# Minibinder variants against a DsbD N-terminal domain protein

The target is the thiol:disulfide interchange protein DsbD N-terminal domain-containing protein from Sphingobacteriaceae.

Target sequence: MKNLVTILALLFYVHTAKSQMYSPVKWSYVAKKIGNNEAMLYIKGVIEQGWHVFSVNQPNGGPLRTSFAFKPSKDYSLAGKVMEPQPIRQHDKTFKIDIFYFEEAVIFQQKIKLINTNTTVSGKIEYMACTDGMCTPPLDIQFSIPIK

Starting binder sequence: SRLKRLIDEILDEDDVDEIRKIMREIVEAMKEKAEELRKKKGKSKDEELYLQFIENLIELLEEYLNSDEPDDIDEINRFKYYLDKAKNFL

In silico complex, binder last:
């Protein structure tokens, strides 16, 4: 536990100091109000051919899962966990774990409850991407998603 | 290659003290490969990315090796995952 947190903090620190690290995913965002003071955040990753990224549910012991940190705000609250489509599953015999990943494109969804309908949701994506022959370090992508 | 053999060795090792010993050898071998790639003119895109990633991995491994923190099997297995993928480029 402690070493995992320390390593993630070190990787985050190093990443924020290197502005030119290659990123094989292009991220885009949209929010849509869905009634009852709720909105759905859509976070799309377009993944370079030959690369893949990992499910938010990827187990420990292998590659770094994709994760989302939303900046706390008085204007909204999170409703449930990040949702993802069905990932590709592949068993890795070397590491004796299942790898859950996406190719080509993925859309993550986060439902929020709006307290103030005129707001912006900010946060960070942490992810790792791999080919058959290399992986990126953990990458941090900042986002700001206006709600209408 | 020496780096590929060291990676094969660490993937088969379960003893943390031996893993740390092999990690030090891997760091040395990766530094040699990085120097070779730095001096190469006309690098392909893949070679440029590989150099960037192994330099970052060297930094991560050195931070791990110099840490006072207790060893963590999940962390070790993540390094093994990185190294196994890097092996396929070689």
């Amino acid at each position: 536990m402690k070493n995992l947190v320390t390593i993630l903090a070190l990787l985050f620190y190093v990443h924020t100091a290197k502005s030119q690290m290659y990123s094989p995913v292009k991220w885009s965002y949209v929010a849509k109000k869905i009634g009852n003071n709720e909105a759905m955040l859509y976070i799309k990753g377009v993944i370079e051919q030959g690369w893949h990224v990992f499910s938010v549910n990827q187990p420990n012991g292998g590659p770094l899962r994709t994760s989302f940190a939303f900046k706390p705000s008085k204007d909204y609250s999170l409703a449930g966990k990040v949702m993802e489509p069905q990932p590709i599953r592949q068993h890795d015999k070397t590491f004796k774990i299942d790898i859950f990943y996406f190719e080509e494109a993925v859309i993550f969804q986060q439902k929020i409850k709006l307290i103030n309908t005129n707001t912006t949701v900010s946060g960070k994506i942490e992810y790792m991407a791999c080919t058959d022959g290399m992986c990126t370090p953990p990458l941090d992508i900042q986002f700001s998603i206006p709600i209408k | 290659s020496r780096l590929k053999r060291l990676i094969d060795e660490i993937l088969d090792e379960d003893d943390v003290d031996e893993i740390r010993k092999i990690m030090r050898e891997i760091v040395e071998a990766m530094k040699e490969k990085a120097e070779e790639l730095r001096k190469k003119k006309g690098k392909s895109k893949d070679e440029e990315l590989y150099l960037q990633f192994i330099e970052n991995l060297i930094e991560l491994l050195e931070e791990y090796l110099n840490s006072d923190e207790p060893d963590d099997i999940d962390e070790i297995n993540r390094f093994k995952y990185y190294l196994d993928k890097a092996k396929n480029f070689l």

All structures and binding effects described here are computed, and none is measured.

## 1. R78N

R78N is computed to be strongly unfavorable against the starting design. Binder Arg78, on helix 4, only grazes target Gly62, yet with asparagine there the binder has no reliable placement. The shorter reach or lost charge may matter, but so light a contact does not explain the drop.

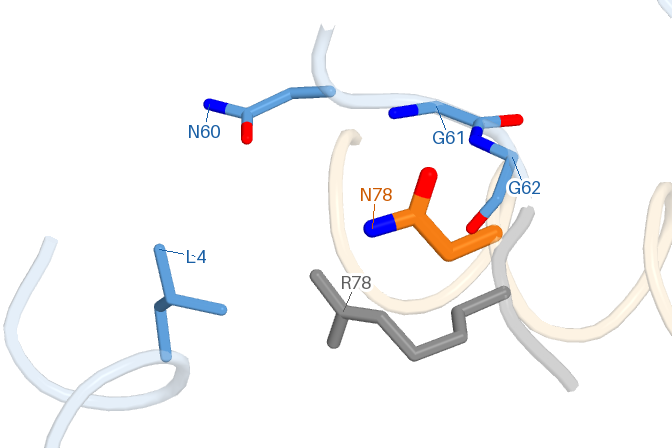
R78N overlaid on the earlier pose near target Asn60, Gly61 and Gly62, with the old side chain gray, the new one orange and target residues blue. Dashes in these pictures mark polar contacts in a single prediction; the description keeps to bonds found in a majority of the models.

## 2. K45L

The prediction for K45L is also strongly unfavorable. Binder Lys45, on helix 3, forms a salt bridge with target Glu48. Leucine cannot pair with that carboxylate and finds no lasting target contact, and the binder shifts position. The charge pair probably helps orient the starting design.

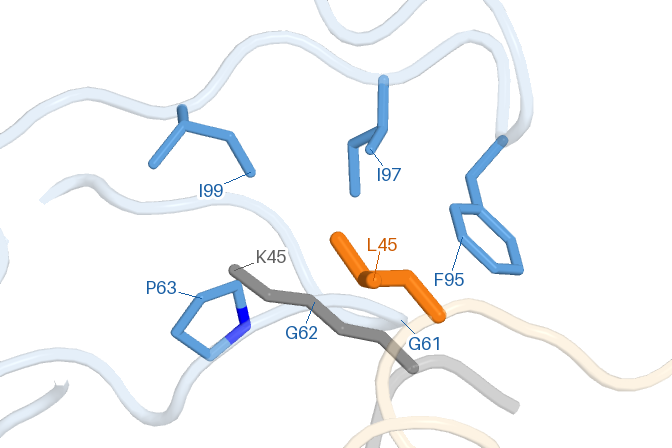
K45L, with the old binder overlaid on the new pose, and target Pro63, Phe95, Ile97 and Ile99.

## 3. L11W

L11W comes out as highly unfavorable in the computation. Binder Leu11 reaches from helix 1 to rest against target Phe95, whereas the tryptophan candidate yields no dependable complex. Both side chains are hydrophobic, so the likely problem is the bulk of the indole ring.

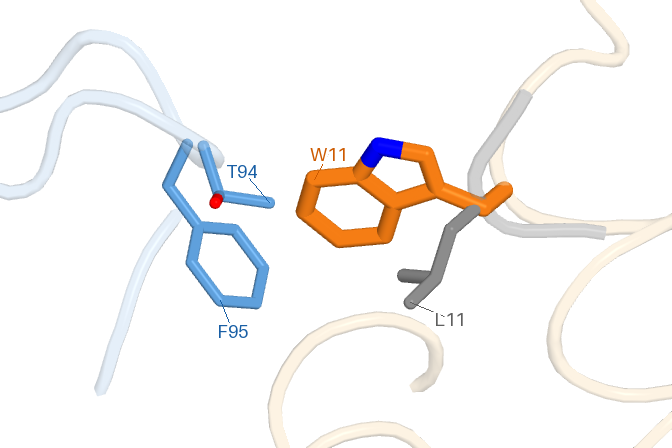
L11W beside target Thr94 and Phe95.

## 4. D46L

D46L is computed to be very unfavorable. Binder Asp46, on helix 3, just brushes target Met134. Leucine might seem a natural partner for methionine, but the model no longer places the binder with confidence. An acidic side chain may be useful here, though the contacts do not show why.

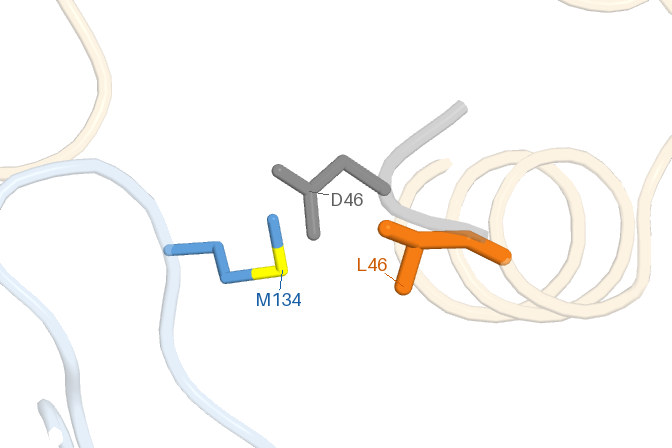
D46L overlaid on the earlier pose beside target Met134.

## 5. E69K+D71L+E75D+R78E

Together, E69K+D71L+E75D+R78E are predicted to be strongly unfavorable, leaving no trustworthy bound arrangement. The binder's loop residues Glu69 and Asp71 and its helix 4 residue Glu75 have no stable target contact beforehand, while Arg78 skims target Gly62. Charge reversal at position 78 is a plausible cause given candidate 1, but it is not isolated.

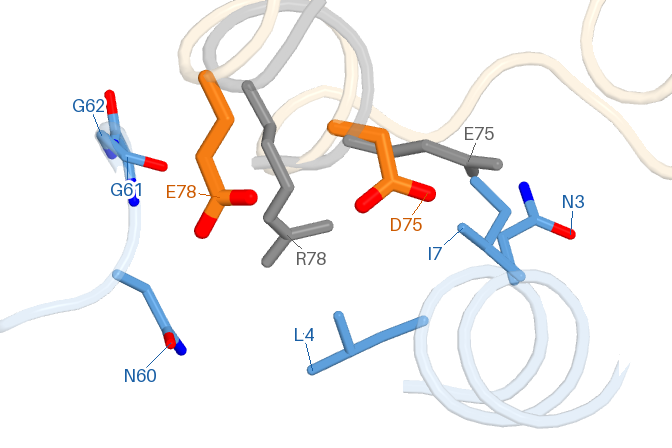
R78E+E75D overlaid on the earlier pose near target Asn60, Gly61 and Gly62.

## 6. Q52Y+E69D+E75H+K85R

Q52Y+E69D+E75H+K85R is computed to be unfavorable, so the start remains the best design so far. Binder Gln52 hydrogen bonds to the backbone of target Tyr22, whereas Tyr52 only grazes target Lys18 and Ser19. Binder Arg85 keeps the lysine's contacts with target Met134 and Cys135 and adds a salt bridge to Asp92. Binder Tyr81 also gains target Cys135, while positions 69 and 75 stay unengaged. The added contacts do not yield a better candidate, and no single swap can be blamed.

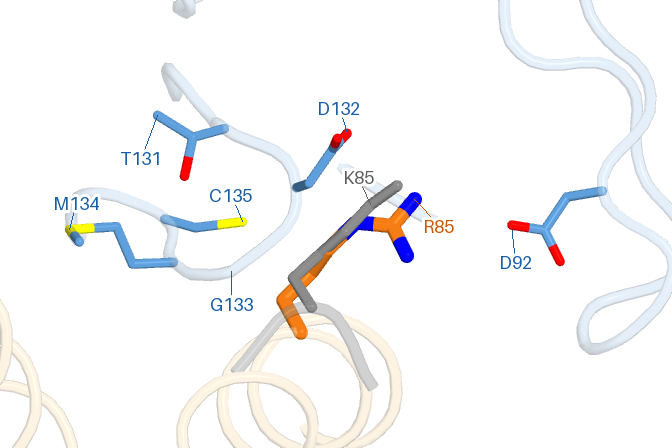
K85R with target Asp92, Met134 and Cys135.

## 7. N88V

N88V is computed to be favorable and is carried forward. Binder Asn88, near the end of helix 4, hydrogen bonds to the backbone of target Asp132. Valine instead sits against target Gly133, and binder Lys85 gains a hydrogen bond to the backbone of target Thr131. Glycine leaves the loop's backbone exposed, which may suit a compact, branched neighbor.

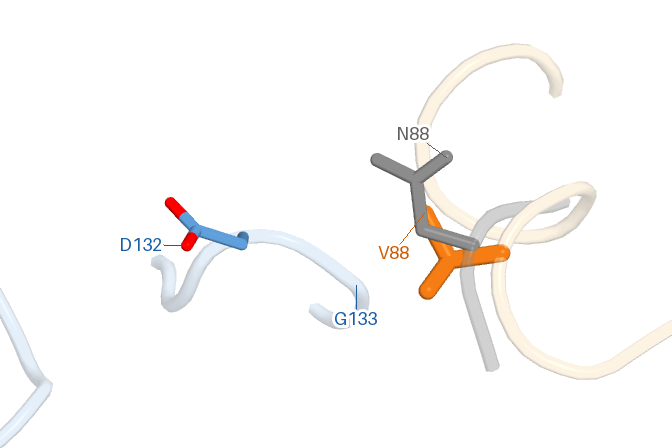
N88V beside target Asp132 and Gly133.

## 8. D46V+N77T+Y81L+K85Y

Against the Val88 design, D46V+N77T+Y81L+K85Y is predicted to be highly unfavorable, with no credible docking. Before the swaps, binder Tyr81 lies across target Gly62, Pro63, Phe95, Met128 and Cys135, and binder Lys85 engages target Thr131 and Cys135. Binder Asn77 meets target Gly61, and Asp46 brushes target Met134. Leucine probably cannot cover the tyrosine's footprint, although candidate 4 suggests that a hydrophobic residue at 46 could be damaging by itself.

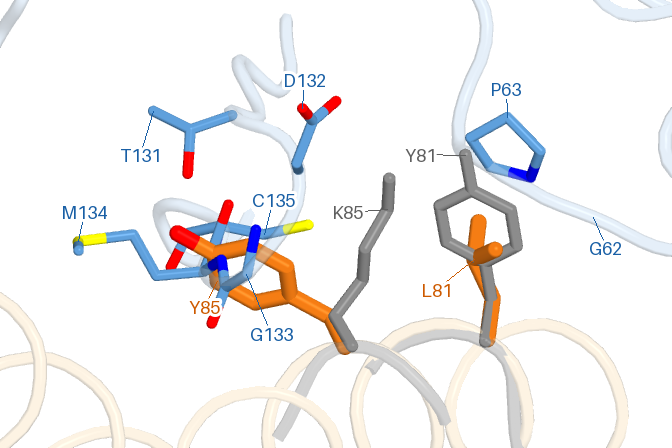
Y81L+K85Y overlaid on the earlier pose with target Gly62, Pro63, Thr131 and Cys135.

## 9. F89N

F89N gives a favorable prediction and joins Val88 in the best design so far. Binder Phe89, at the end of helix 4, leans on target Met134. Asparagine trades that contact for a hydrogen bond to the backbone of target Gly133. A small amide appears to match this loop's exposed peptide groups better than a large ring does.

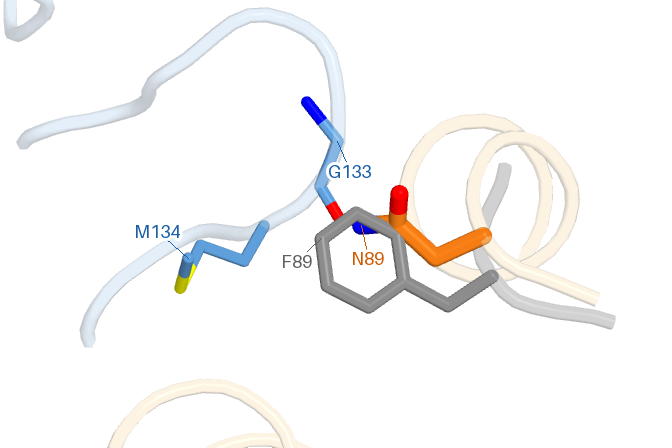
F89N beside target Gly133 and Met134.

## 10. L60F+D74L+Y81V+V88R

The computed effect of L60F+D74L+Y81V+V88R is strongly unfavorable, and the binder's placement becomes uncertain. Every swap alters an existing contact: binder Leu60 touches target Pro137, Asp74 hydrogen bonds to target Asn60, Tyr81 covers target Gly62, Pro63, Phe95 and Met128, and Val88 meets target Gly133. Losing the ring at 81 is again a suspect, though the other swaps could contribute as much.

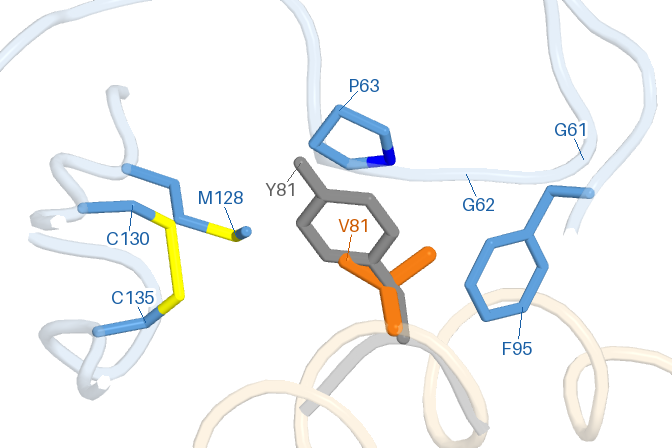
Y81V overlaid on the earlier pose among target Gly62, Pro63, Phe95 and Met128.

## 11. Y50R

Y50R is computed to be very unfavorable. Binder Tyr50, on helix 3, lightly touches target Gly133 and Met134, while arginine holds no persistent contact. Helix 4 is affected too: binder Lys85 loses its backbone bond to target Thr131, and Val88 leaves target Gly133. An aromatic ring at 50 may help seat both helices against this loop.

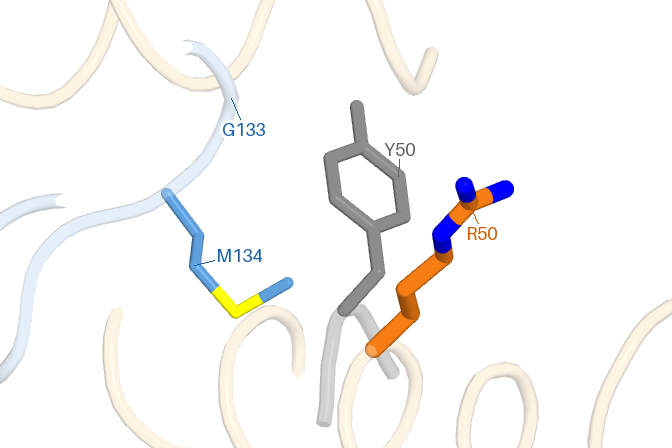
Y50R near target Gly133 and Met134.

## 12. D46E+Y50F+F53S+Y82M

D46E+Y50F+F53S+Y82M is computed to be favorable, and all four swaps are kept. On binder helix 3, Phe50 presses against target Met134, which tyrosine only grazed. Ser53 retains target Met134 but gives up Cys135, and Glu46 preserves both the charge and the faint Met134 contact. On helix 4, Met82 takes over the tyrosine's contacts with target Met128 and Cys135.

Nearby, binder Arg78 gains target Met128, and binder Tyr81 exchanges Met128 for target Ile99 and Cys135. The hydrogen bonds from binder Asp74 and Lys85 disappear. A better nonpolar fit may outweigh those losses, but the credit belongs to the whole set.

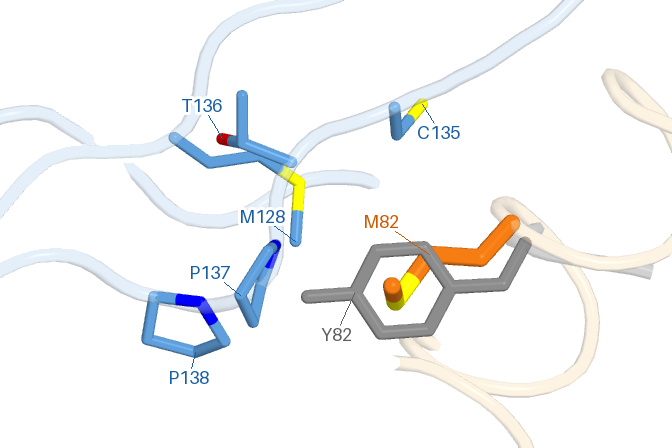
Y82M with target Met128, Cys135 and Pro137.

## 13. L61I+R78M+D84Y+A86V

L61I+R78M+D84Y+A86V is predicted to be about neutral and is not kept. Binder Arg78 lies against target Leu64 and Met128, whereas Met78 meets target Met128 and Pro138, suggesting that a long uncharged chain can stand in. Binder position 84 still touches target Phe95, 86 still grazes target Gly133, and 61 remains unengaged. Binder Asp74 regains its bond to target Asn60 and Lys85 adds target Gly133 and Met134, while Tyr81 loses target Ile99.

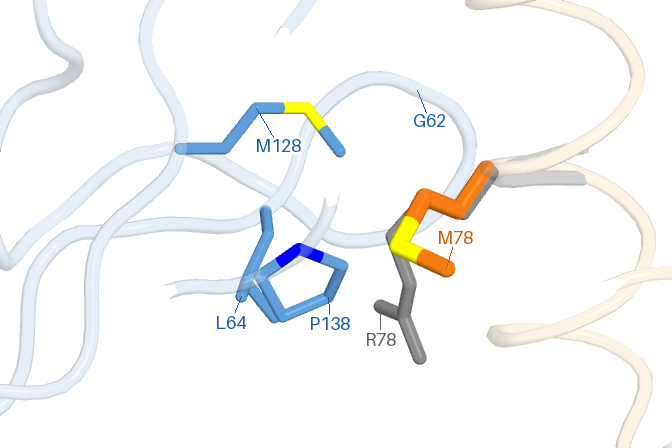
R78M with target Leu64, Met128 and Pro138.

## 14. M30L+N56D+R78M+A86V

The computation finds little change for M30L+N56D+R78M+A86V, so candidate 12 stays the best design so far. Binder Met78 and Val86 behave as in candidate 13, Asp56 keeps the asparagine's contact with target Pro137, and position 30 on helix 2 has no stable target partner. Binder Tyr81 gains target Phe54 and Lys85 gains target Gly133 and Met134, while Gln52 loses its bond to target Tyr22. These changes may offset one another.

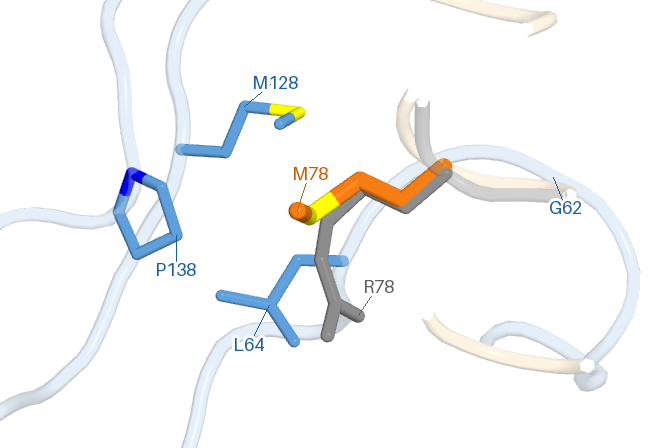
R78M among target Gly62, Leu64, Met128 and Pro138.

## 15. E46S+E59D+Y81R+K85E

E46S+E59D+Y81R+K85E is computed to be strongly unfavorable, with no convincing complex. Beforehand, binder Glu46 and Glu59 only skim target Met134 and Lys18, respectively, and Lys85 rests on target Cys135. Binder Tyr81 occupies the largely nonpolar patch of target Gly62, Pro63, Phe95, Ile99 and Cys135. A charge there is probably costly, though losing the acid at 46 or reversing the charge at 85 may also matter.

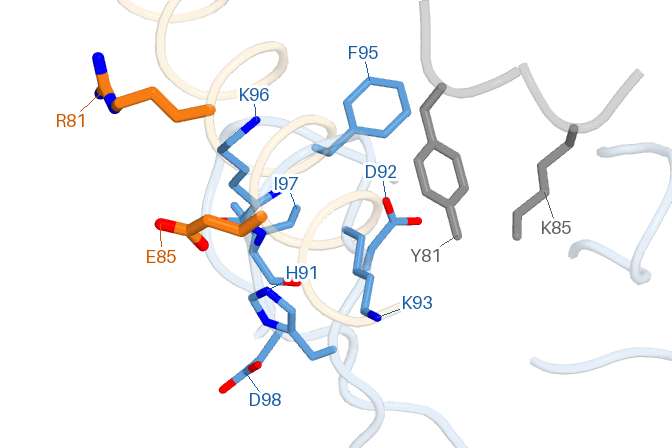
Y81R+K85E overlaid on the earlier pose near target Asp92, Lys93, Phe95 and Ile97.

## 16. V88T

V88T is essentially neutral in the prediction, and valine stays. Binder Thr88 replaces the contact with target Gly133 by a hydrogen bond to the backbone of target Asp132. Binder Tyr81, Lys85 and Asn89 gain packing against target Phe54, Met134 and Gly133, respectively. Asparagine at 88 also bonds to Asp132 yet trails valine, so the branched shape that threonine and valine share seems more important than the bond.

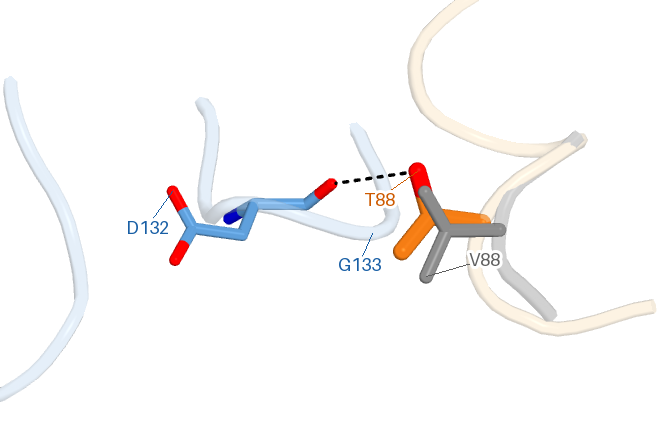
V88T beside target Asp132 and Gly133.

## 17. Q52I+S53A+N56D+P70R

Q52I+S53A+N56D+P70R is computed to be roughly neutral and is not adopted. Binder Ile52 only brushes target Tyr22, without the glutamine's backbone bond. Binder Ala53 touches target Met134 as serine does, Asp56 adds target Met21 to the Pro137 contact, and loop position 70 stays unengaged. In this combination, neither the bond from 52 nor the hydroxyl at 53 appears essential.

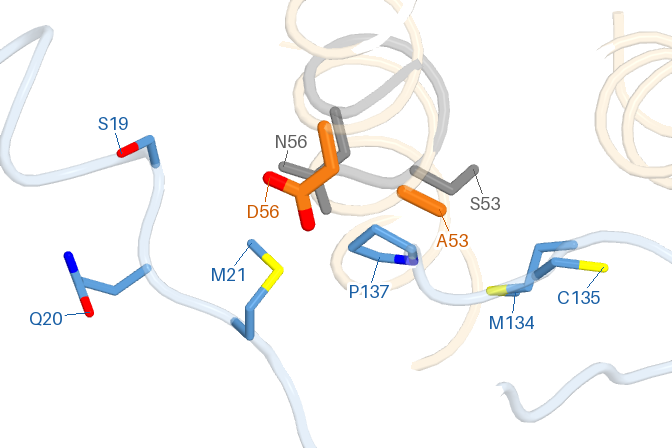
N56D+S53A with target Met21, Met134 and Pro137.

## The best design and what the target favors

Candidate 12 is the best overall. It carries D46E+Y50F+F53S+Y82M+N88V+F89N and is computed to be far more favorable than the start, with a confidently predicted interface.

Final binder sequence: SRLKRLIDEILDEDDVDEIRKIMREIVEAMKEKAEELRKKKGKSKEEELFLQSIENLIELLEEYLNSDEPDDIDEINRFKYMLDKAKVNL

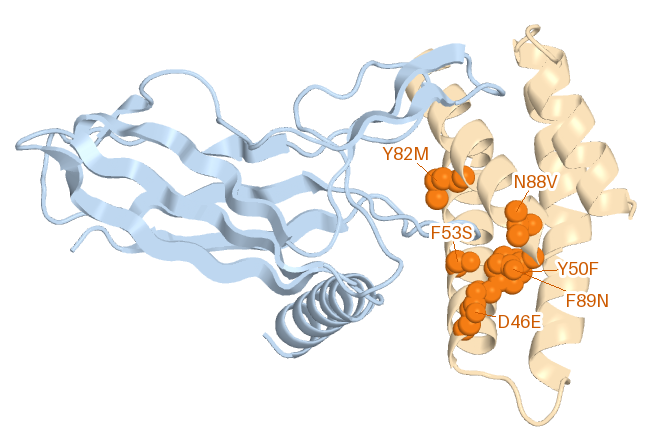
The whole final complex, with the target pale blue, the binder pale orange and side chains that differ from the start as orange spheres.

The predictions favor a binder whose helices 3 and 4 fit closely against the target stretch from Met128 to Pro138. Binder Leu49, an aromatic Phe50 and a small residue at 53 surround target Met134. Binder Met82 meets target Met128 and Cys135, Lys85 also rests on that cysteine, and Asn56 and Leu60 cover target Pro137. The clearest individual gains lie beside target Gly133, from a compact, branched side chain at binder position 88 and a small amide at 89 that bonds to the backbone.

Around target Pro63, Leu64 and Phe95, the predictions favor keeping binder Leu11, Tyr81 and a long arginine or methionine at 78. Every candidate that replaces Tyr81 fares far worse, although each carries other swaps too.

The predictions argue against tryptophan at binder position 11, leucine at 45 or 46, arginine at 50 and asparagine at 78. Several of these replace residues with only faint target contacts, so a light contact does not mean that a position is free to change.